# Mutating a nanobody against a ChlI/MoxR AAA lid domain-containing protein

The target is a ChlI/MoxR AAA lid domain-containing protein from a Hyphomicrobiales bacterium, and the sequence used here may be just one domain of it.

Target sequence: MPIGFILGQLSRDKVDLENDAVSFEANVRQLRRLLFEHKLLSPAAREVMTEVEDAARVILRHRYEMALTSEDVESFYNAIDRLKVTLDGS

The site is mostly helical and rich in charge. Target residues D54, R57, V58, R61, H62, E65, E71 and D72 lie in helices, while A67 and T69 lie in a loop. The binder is a 116-residue nanobody, numbered sequentially rather than by an antibody scheme.

Starting design: EVQLVESGGGLVQAGGSLGLSCSASGLTLSSYYTGWYRQAPGKQREFVARISPSGTLSYADTVKGRFTISRDNAKNTVYLQMNSLKPEDTAVYYCSSFSPSDGQYWGQGTLVTVSS

Here is the predicted structure of the unmutated complex.
């Protein structure tokens, strides 16, 4: 399933925030699109997907400022983890 | 209406210190990433310091060890203590607050001039 591939591309060991912010942003956008297309955006999933997108926006902004913190990065991965759980339990 | 108001700018000799403050109305700063940016004549605006909603601090390399950002939630105010000032710190300093849901707000700026 393409959703599983995109979630894999957004894992800690696959994301290269230093060298590939464009792919990171594109993968986050594509994730929401695929969840919508596959009718997986339950109210709970929509809320968590918004958290993922918000955390990604913080990362992209703070990376541009050269002031990205580990807190910023961990917030994103925690939101991804919550999304995976939400999708598995539905 | 959201408003960010900087104060504390002025003229100071190199090696001196200056404290800036940013008072906010229309938003609660503890829910925002709030910080300071500066723009010197002929240069692009650059990041100086930021405090996260949780209180995590970030600094540009050029100011680490000399500048300290802090927040007083009860006063809805963010501060920038600037020590060991250099002529290259001369700039207009802007307060800015950001959240991913609401976007970014800017103050009017306050001028800091560091004379040699």
């Amino acid at each position: 399933m393409p959703i599983g591939f995109i979630l894999g591309q957004l894992s800690r060991d696959k994301v290269d925030l230093e060298n590939d912010a464009v792919s990171f942003e594109a993968n986050v956008r594509q994730l929401r699109r695929l969840l919508f297309e596959h009718k997986l955006l339950s109210p709970a999933a929509r809320e968590v997907m918004t958290e993922v997108e918000d955390a990604a926006r913080v990362i992209l902004r703070h990376r541009y400022e050269m002031a990205l913190t580990s807190e910023d990065v961990e917030s994103f991965y925690n939101a991804i983890d919550r999304l995976k759980v939400t999708l598995d339990g539905s | 209406e959201v408003q960010l108001v900087e104060s504390g700018g002025g003229l100071v000799q190199a090696g001196g210190s200056l404290g800036l403050s940013c008072s906010a109305s229309g938003l609660t700063l503890s829910s925002y990433y709030t910080g300071w940016y500066r723009q010197a004549p002929g240069k692009q605006r650059e990041f100086v310091a930021r405090i996260s909603p949780s209180g995590t601090l970030s600094y540009a390399d050029t100011v680490k060890g000399r500048f300290t950002i802090s927040r007083d939630n009860a006063k809805n105010t963010v501060y920038l203590q600037m020590n060991s000032l250099k002529p290259e710190d001369t700039a207009v300093y802007y307060c800015s607050s950001f959240s991913p849901s609401d976007g970014q707000y800017w103050g009017q700026g306050t001028l800091v001039t560091v004379s040699s």

At the start, the binder's CDR1 residue Y33 rests against target V58 and H62, while framework residues Y37 and F47 meet target E65 and A67, respectively. In CDR2, R50 engages target H62, E65 and A67, and S52, S54 and T56 each hydrogen-bond to target E71. In CDR3, F98, P100 and Q104 together cover target D54, R57, V58 and R61.

All structures here, and all judgments of whether a mutation strengthens, weakens or preserves binding, are computed rather than measured.

Trial 1. T56K, in CDR2, gives a poorer predicted binder than the starting design. Threonine hydrogen-bonds to target E71, whereas lysine only lies against it, despite their opposite charges. The binder also shifts and loses three other hydrogen bonds: from S52 to target E71, from R50 to target H62, and from the P100 backbone to target R57.

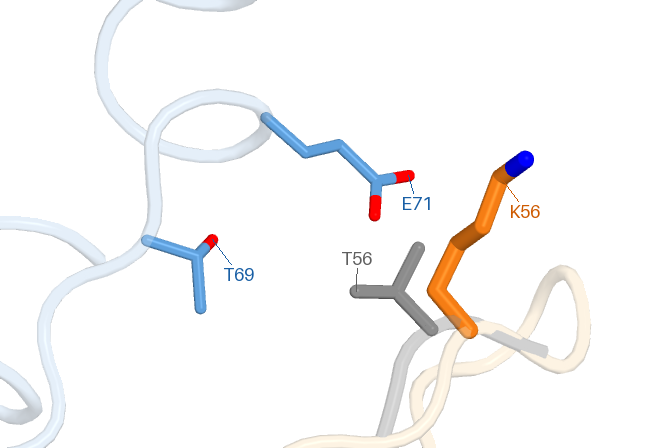
Close-up of T56K, with the old side chain in gray, the new one in orange, and target T69 and E71 in blue. The close-ups each come from a single predicted structure, whose polar contacts are dashed; the text goes by what most predictions agree on, which may be fewer bonds.

Trial 2. R50P, also in CDR2, is predicted to be severely damaging. Arginine forms a salt bridge with target E65, lies against target H62, and hydrogen-bonds to both that histidine and the backbone of target A67. The variant cannot be placed reliably on the target. Proline has neither charge nor hydrogen-bond donors, and it may also distort the binder's backbone.

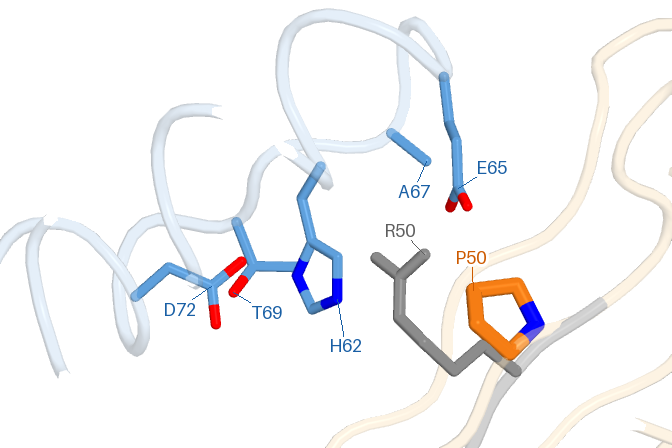
R50P laid onto the earlier design's pose, with target H62, E65, A67, T69 and D72.

Trial 3. T56R is expected to hurt. Arginine replaces threonine's hydrogen bond to target E71 with packing and a salt bridge. However, binder S52 loses its hydrogen bond to that glutamate, and the binder's P100 backbone loses its bond to target R57. The new charge pair apparently does not repay what the larger side chain disturbs.

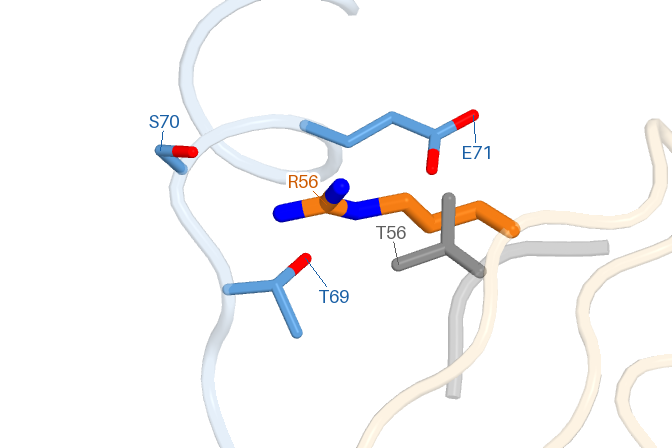
T56R beside target T69, S70 and E71.

Trial 4. S54R, in CDR2, is predicted to be tolerated, with no clear gain, so the starting design stays. Serine's hydrogen bond to target E71 gives way to simple packing against it. Either the packing compensates or this particular bond contributes little.

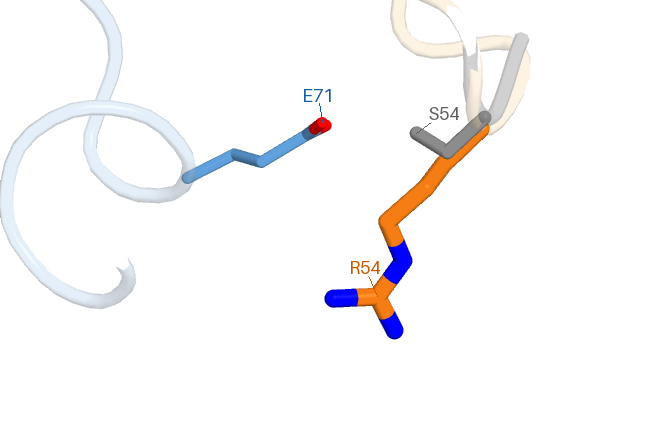
S54R beside target E71.

Trial 5. F98Y, in CDR3, makes a better predicted binder and becomes the best design so far. Phenylalanine touches target V58 and R61, while tyrosine keeps only R61, and the binder's P100 backbone loses its hydrogen bond to target R57. These contacts do not explain the gain. A ring with a polar hydroxyl might suit the charged surroundings, but no new hydrogen bond appears.

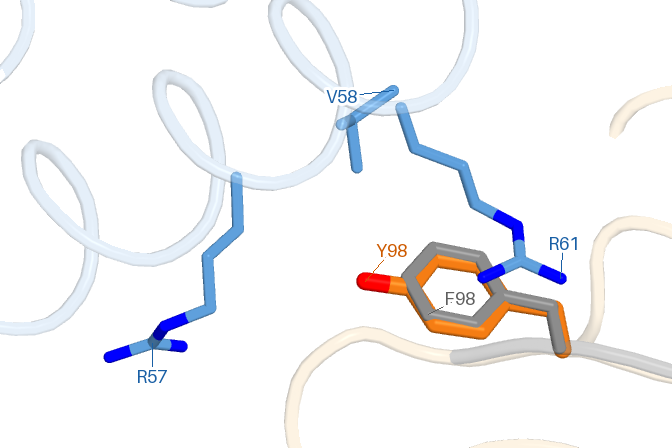
F98Y with target R57, V58 and R61.

Trial 6. T56E, added to the F98Y design, is predicted to be damaging. Glutamate packs against target T69 and E71 and hydrogen-bonds to T69, but threonine's bond to E71 is gone. The mutation also puts a negative charge close to target E71 and D72, and that repulsion probably outweighs the new bond.

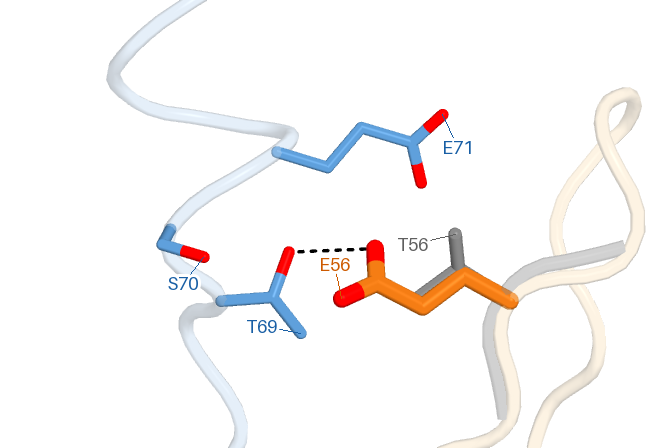
T56E with target T69, S70 and E71.

Trial 7. Y98T yields a far poorer predicted binder than the best design so far. Tyrosine lies against target R61, whereas the threonine variant has no trustworthy modelled complex. A short, branched side chain probably cannot supply the broad surface that a ring offers to arginine.

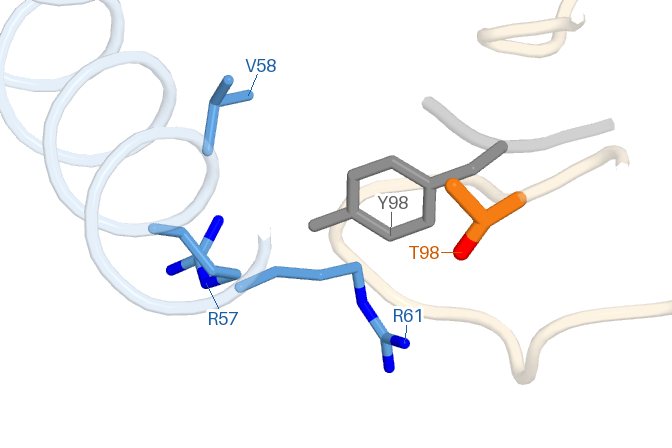
Y98T near target R57, V58 and R61.

Trial 8. S58A, in CDR2, is predicted to be advantageous, and it joins F98Y in the best design so far. Both serine and alanine only graze target A67 and T69, so the contacts leave the improvement unexplained. One possibility is that alanine avoids the cost of partly burying a hydroxyl that has no partner on the target.

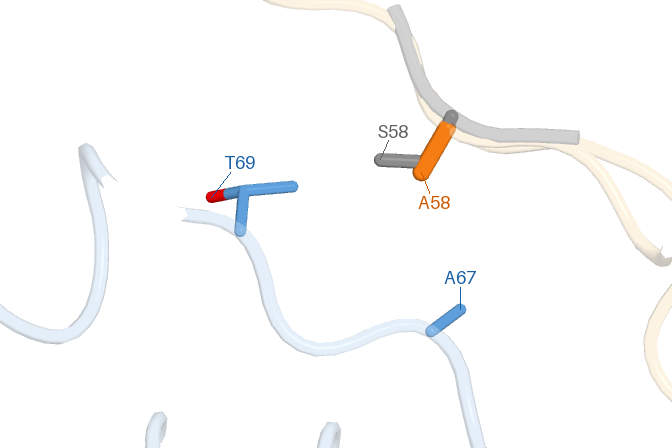
S58A next to target A67 and T69.

Trial 9. Y98M is expected to hurt the F98Y/S58A design. Methionine packs against target R61 just as tyrosine does, so the partner is unchanged. The difference may lie in shape, since a flexible chain lacks the flat aromatic face that pairs well with arginine.

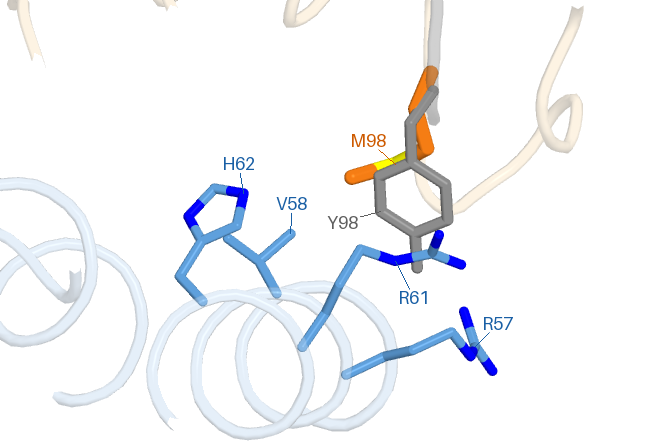
Y98M with target R57, V58, R61 and H62.

Trial 10. With Y33H, in CDR1, the design is a much poorer predicted binder. Tyrosine spans target V58 and H62, but histidine reaches only H62. The smaller, more polar ring probably leaves the valine less covered, giving up one of the few hydrophobic contacts this site offers.

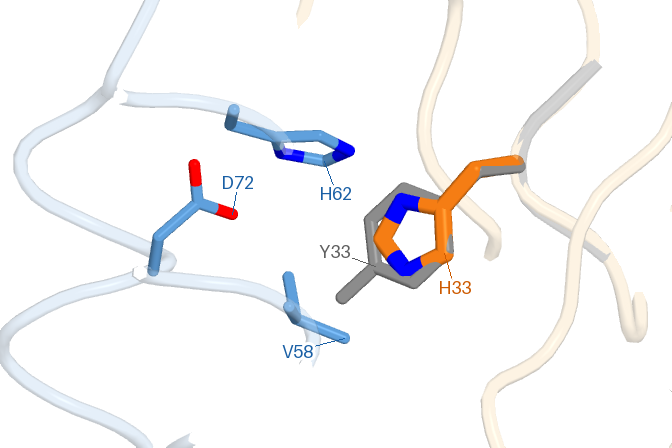
Y33H with target V58, H62 and D72.

Trial 11. R50K is predicted to be highly damaging. Lysine keeps the hydrogen bonds to target H62 and the A67 backbone and packs against both residues, but its salt bridge goes to target D72 instead of E65. Binder F47 also loses a contact with target E65 that it makes in the best design so far. Positive charge alone seems insufficient, and arginine's longer reach and forked tip may be what engages E65 along with the other partners.

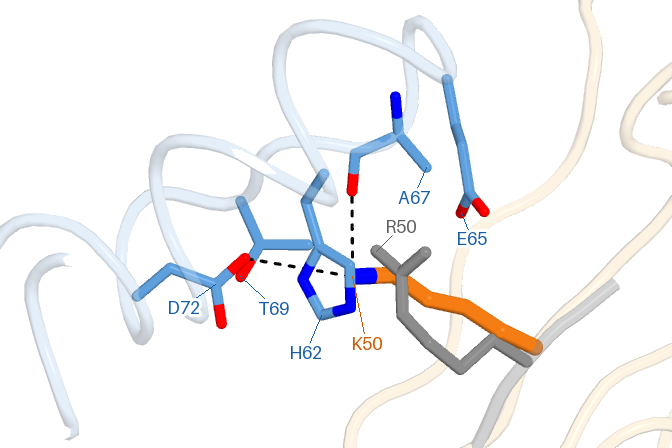
R50K among target H62, E65, A67, T69 and D72.

Trial 12. Y33R is expected to hurt badly. Where tyrosine sits against target V58 and H62, the arginine variant gives no dependable binding arrangement to inspect. Taken with the histidine result, this suggests that the position needs a large, uncharged ring and that length is no substitute.

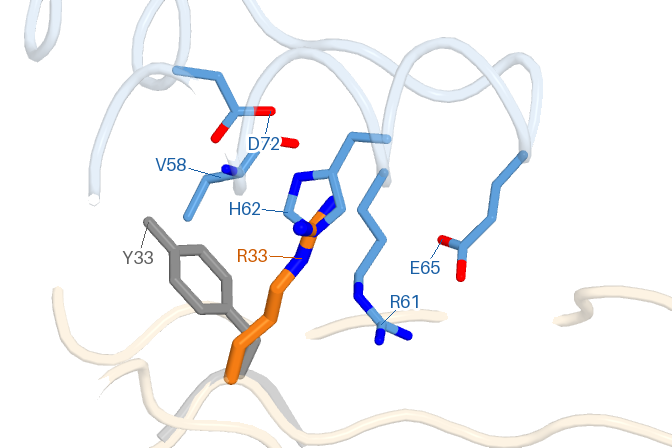
Y33R overlaid on the earlier design's pose, with target V58, R61, H62, E65 and D72.

Trial 13. Y98R produces a far poorer predicted binder. The ring that rests on target R61 is removed, and the variant's placement is uncertain. A positive charge near target R57 and R61 could be repelled, although the result with neutral threonine suggests that losing the ring is costly in itself.

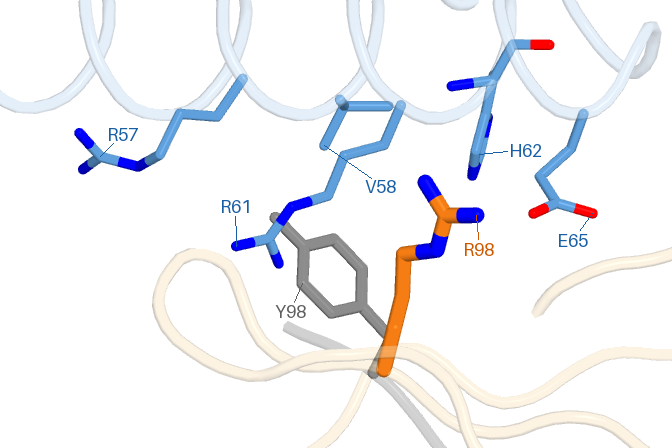
Y98R with target R57, V58, R61, H62 and E65.

Trial 14. P100T, in CDR3, is predicted to be damaging. In the best design so far, proline contacts target D54 and V58, while threonine retains only D54. As with Y33H, a contact with the target's valine disappears. Proline's rigid ring may also help hold the binder's loop in shape.

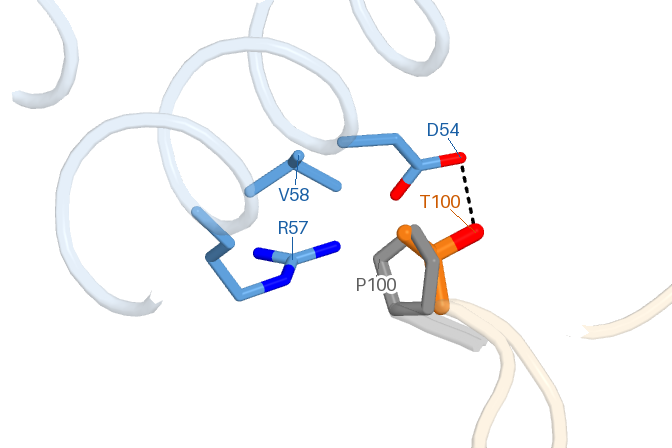
P100T beside target D54, R57 and V58.

Trial 15. Y98W is expected to make little difference, and tyrosine is retained. Tryptophan keeps the contact with target R61 and extends to target R57 and V58. This supports a preference for an aromatic ring here, while showing that touching more residues need not improve predicted binding.

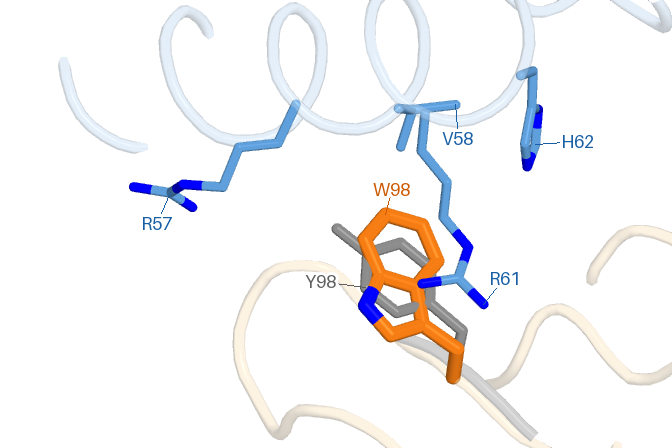
Y98W with target R57, V58, R61 and H62.

Trial 16. S54G is predicted to be tolerated but brings no clear benefit, so serine stays. Glycine gives up the hydrogen bond to target E71 and hardly contacts it. Because both a large side chain and none at all are accepted, this serine's bond appears dispensable.

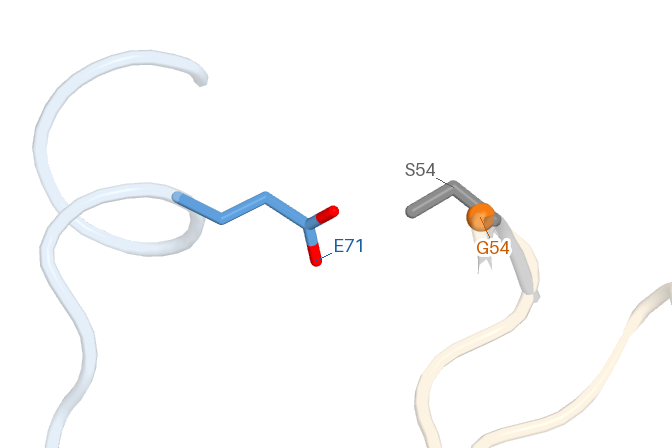
S54G next to target E71.

Trial 17. R50M is expected to hurt greatly. Methionine is long, but it cannot reproduce arginine's salt bridge to target E65 or its hydrogen bonding to target H62 and A67, and no reliable complex emerges. Since methionine lacks proline's backbone constraints, the lost polar interactions are the likelier cause.

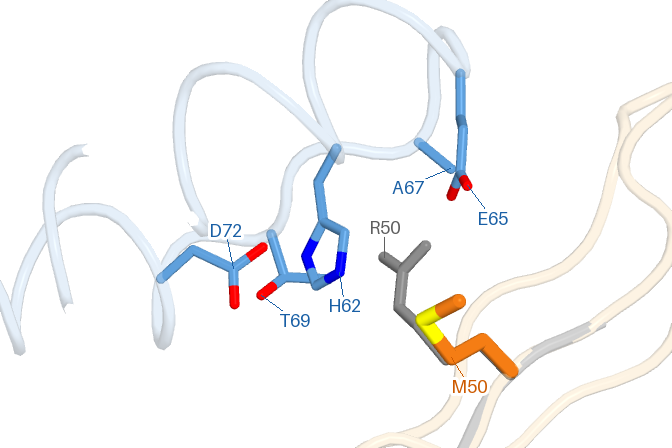
R50M placed on the earlier design's pose, with target H62, E65, A67, T69 and D72.

Trial 18. Y98E leaves a much poorer predicted binder. Tyrosine packs against target R61, and although glutamate could in principle pair with that arginine, the variant cannot be positioned with confidence. Complementary charge apparently does not replace the ring's surface.

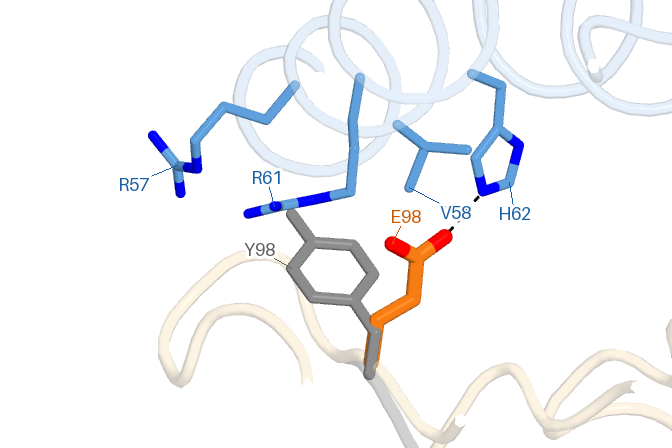
Y98E near target R57, V58, R61 and H62.

The best design overall is F98Y/S58A. It is a far better predicted binder than the starting design, and its interface is modelled with confidence.

Final design: EVQLVESGGGLVQAGGSLGLSCSASGLTLSSYYTGWYRQAPGKQREFVARISPSGTLAYADTVKGRFTISRDNAKNTVYLQMNSLKPEDTAVYYCSSYSPSDGQYWGQGTLVTVSS

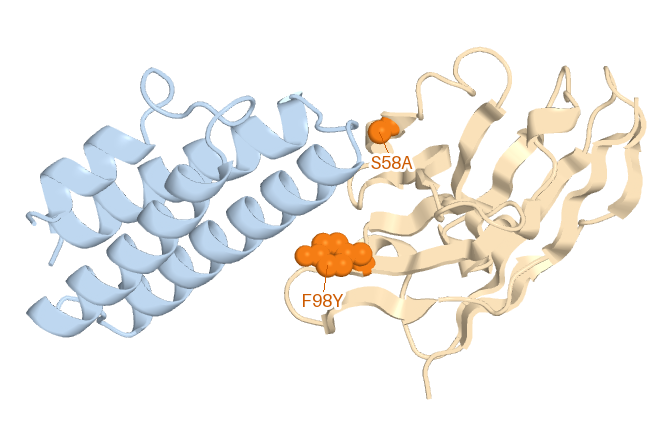
The whole final complex, with the target in pale blue, the binder in pale orange, and the side chains changed by F98Y/S58A as orange spheres.

For this target, the predictions favor a polar network built around binder R50, supported by aromatic packing. Position 50 calls for arginine, which links target H62, E65 and the A67 backbone, and even lysine is a poor replacement. Binder position 33 favors tyrosine over target V58 and H62, and position 100 favors proline against target D54 and V58. Binder position 98 needs an aromatic ring against target R61, with tyrosine ahead of phenylalanine and tryptophan about level with tyrosine. Binder Y37, F47, S52 and Q104 also contact the target, but their preferences are untested.

Near target E71, the predictions favor keeping the small, hydrogen-bonding threonine at binder position 56, while binder position 54 is permissive. Alanine is preferred to serine at binder position 58. The changes to avoid are long, charged side chains of either sign at 56, non-aromatic residues at 98, histidine or arginine at 33, and loss of the arginine at 50. Although the site is highly charged, none of the mutations that add a charge improves predicted binding.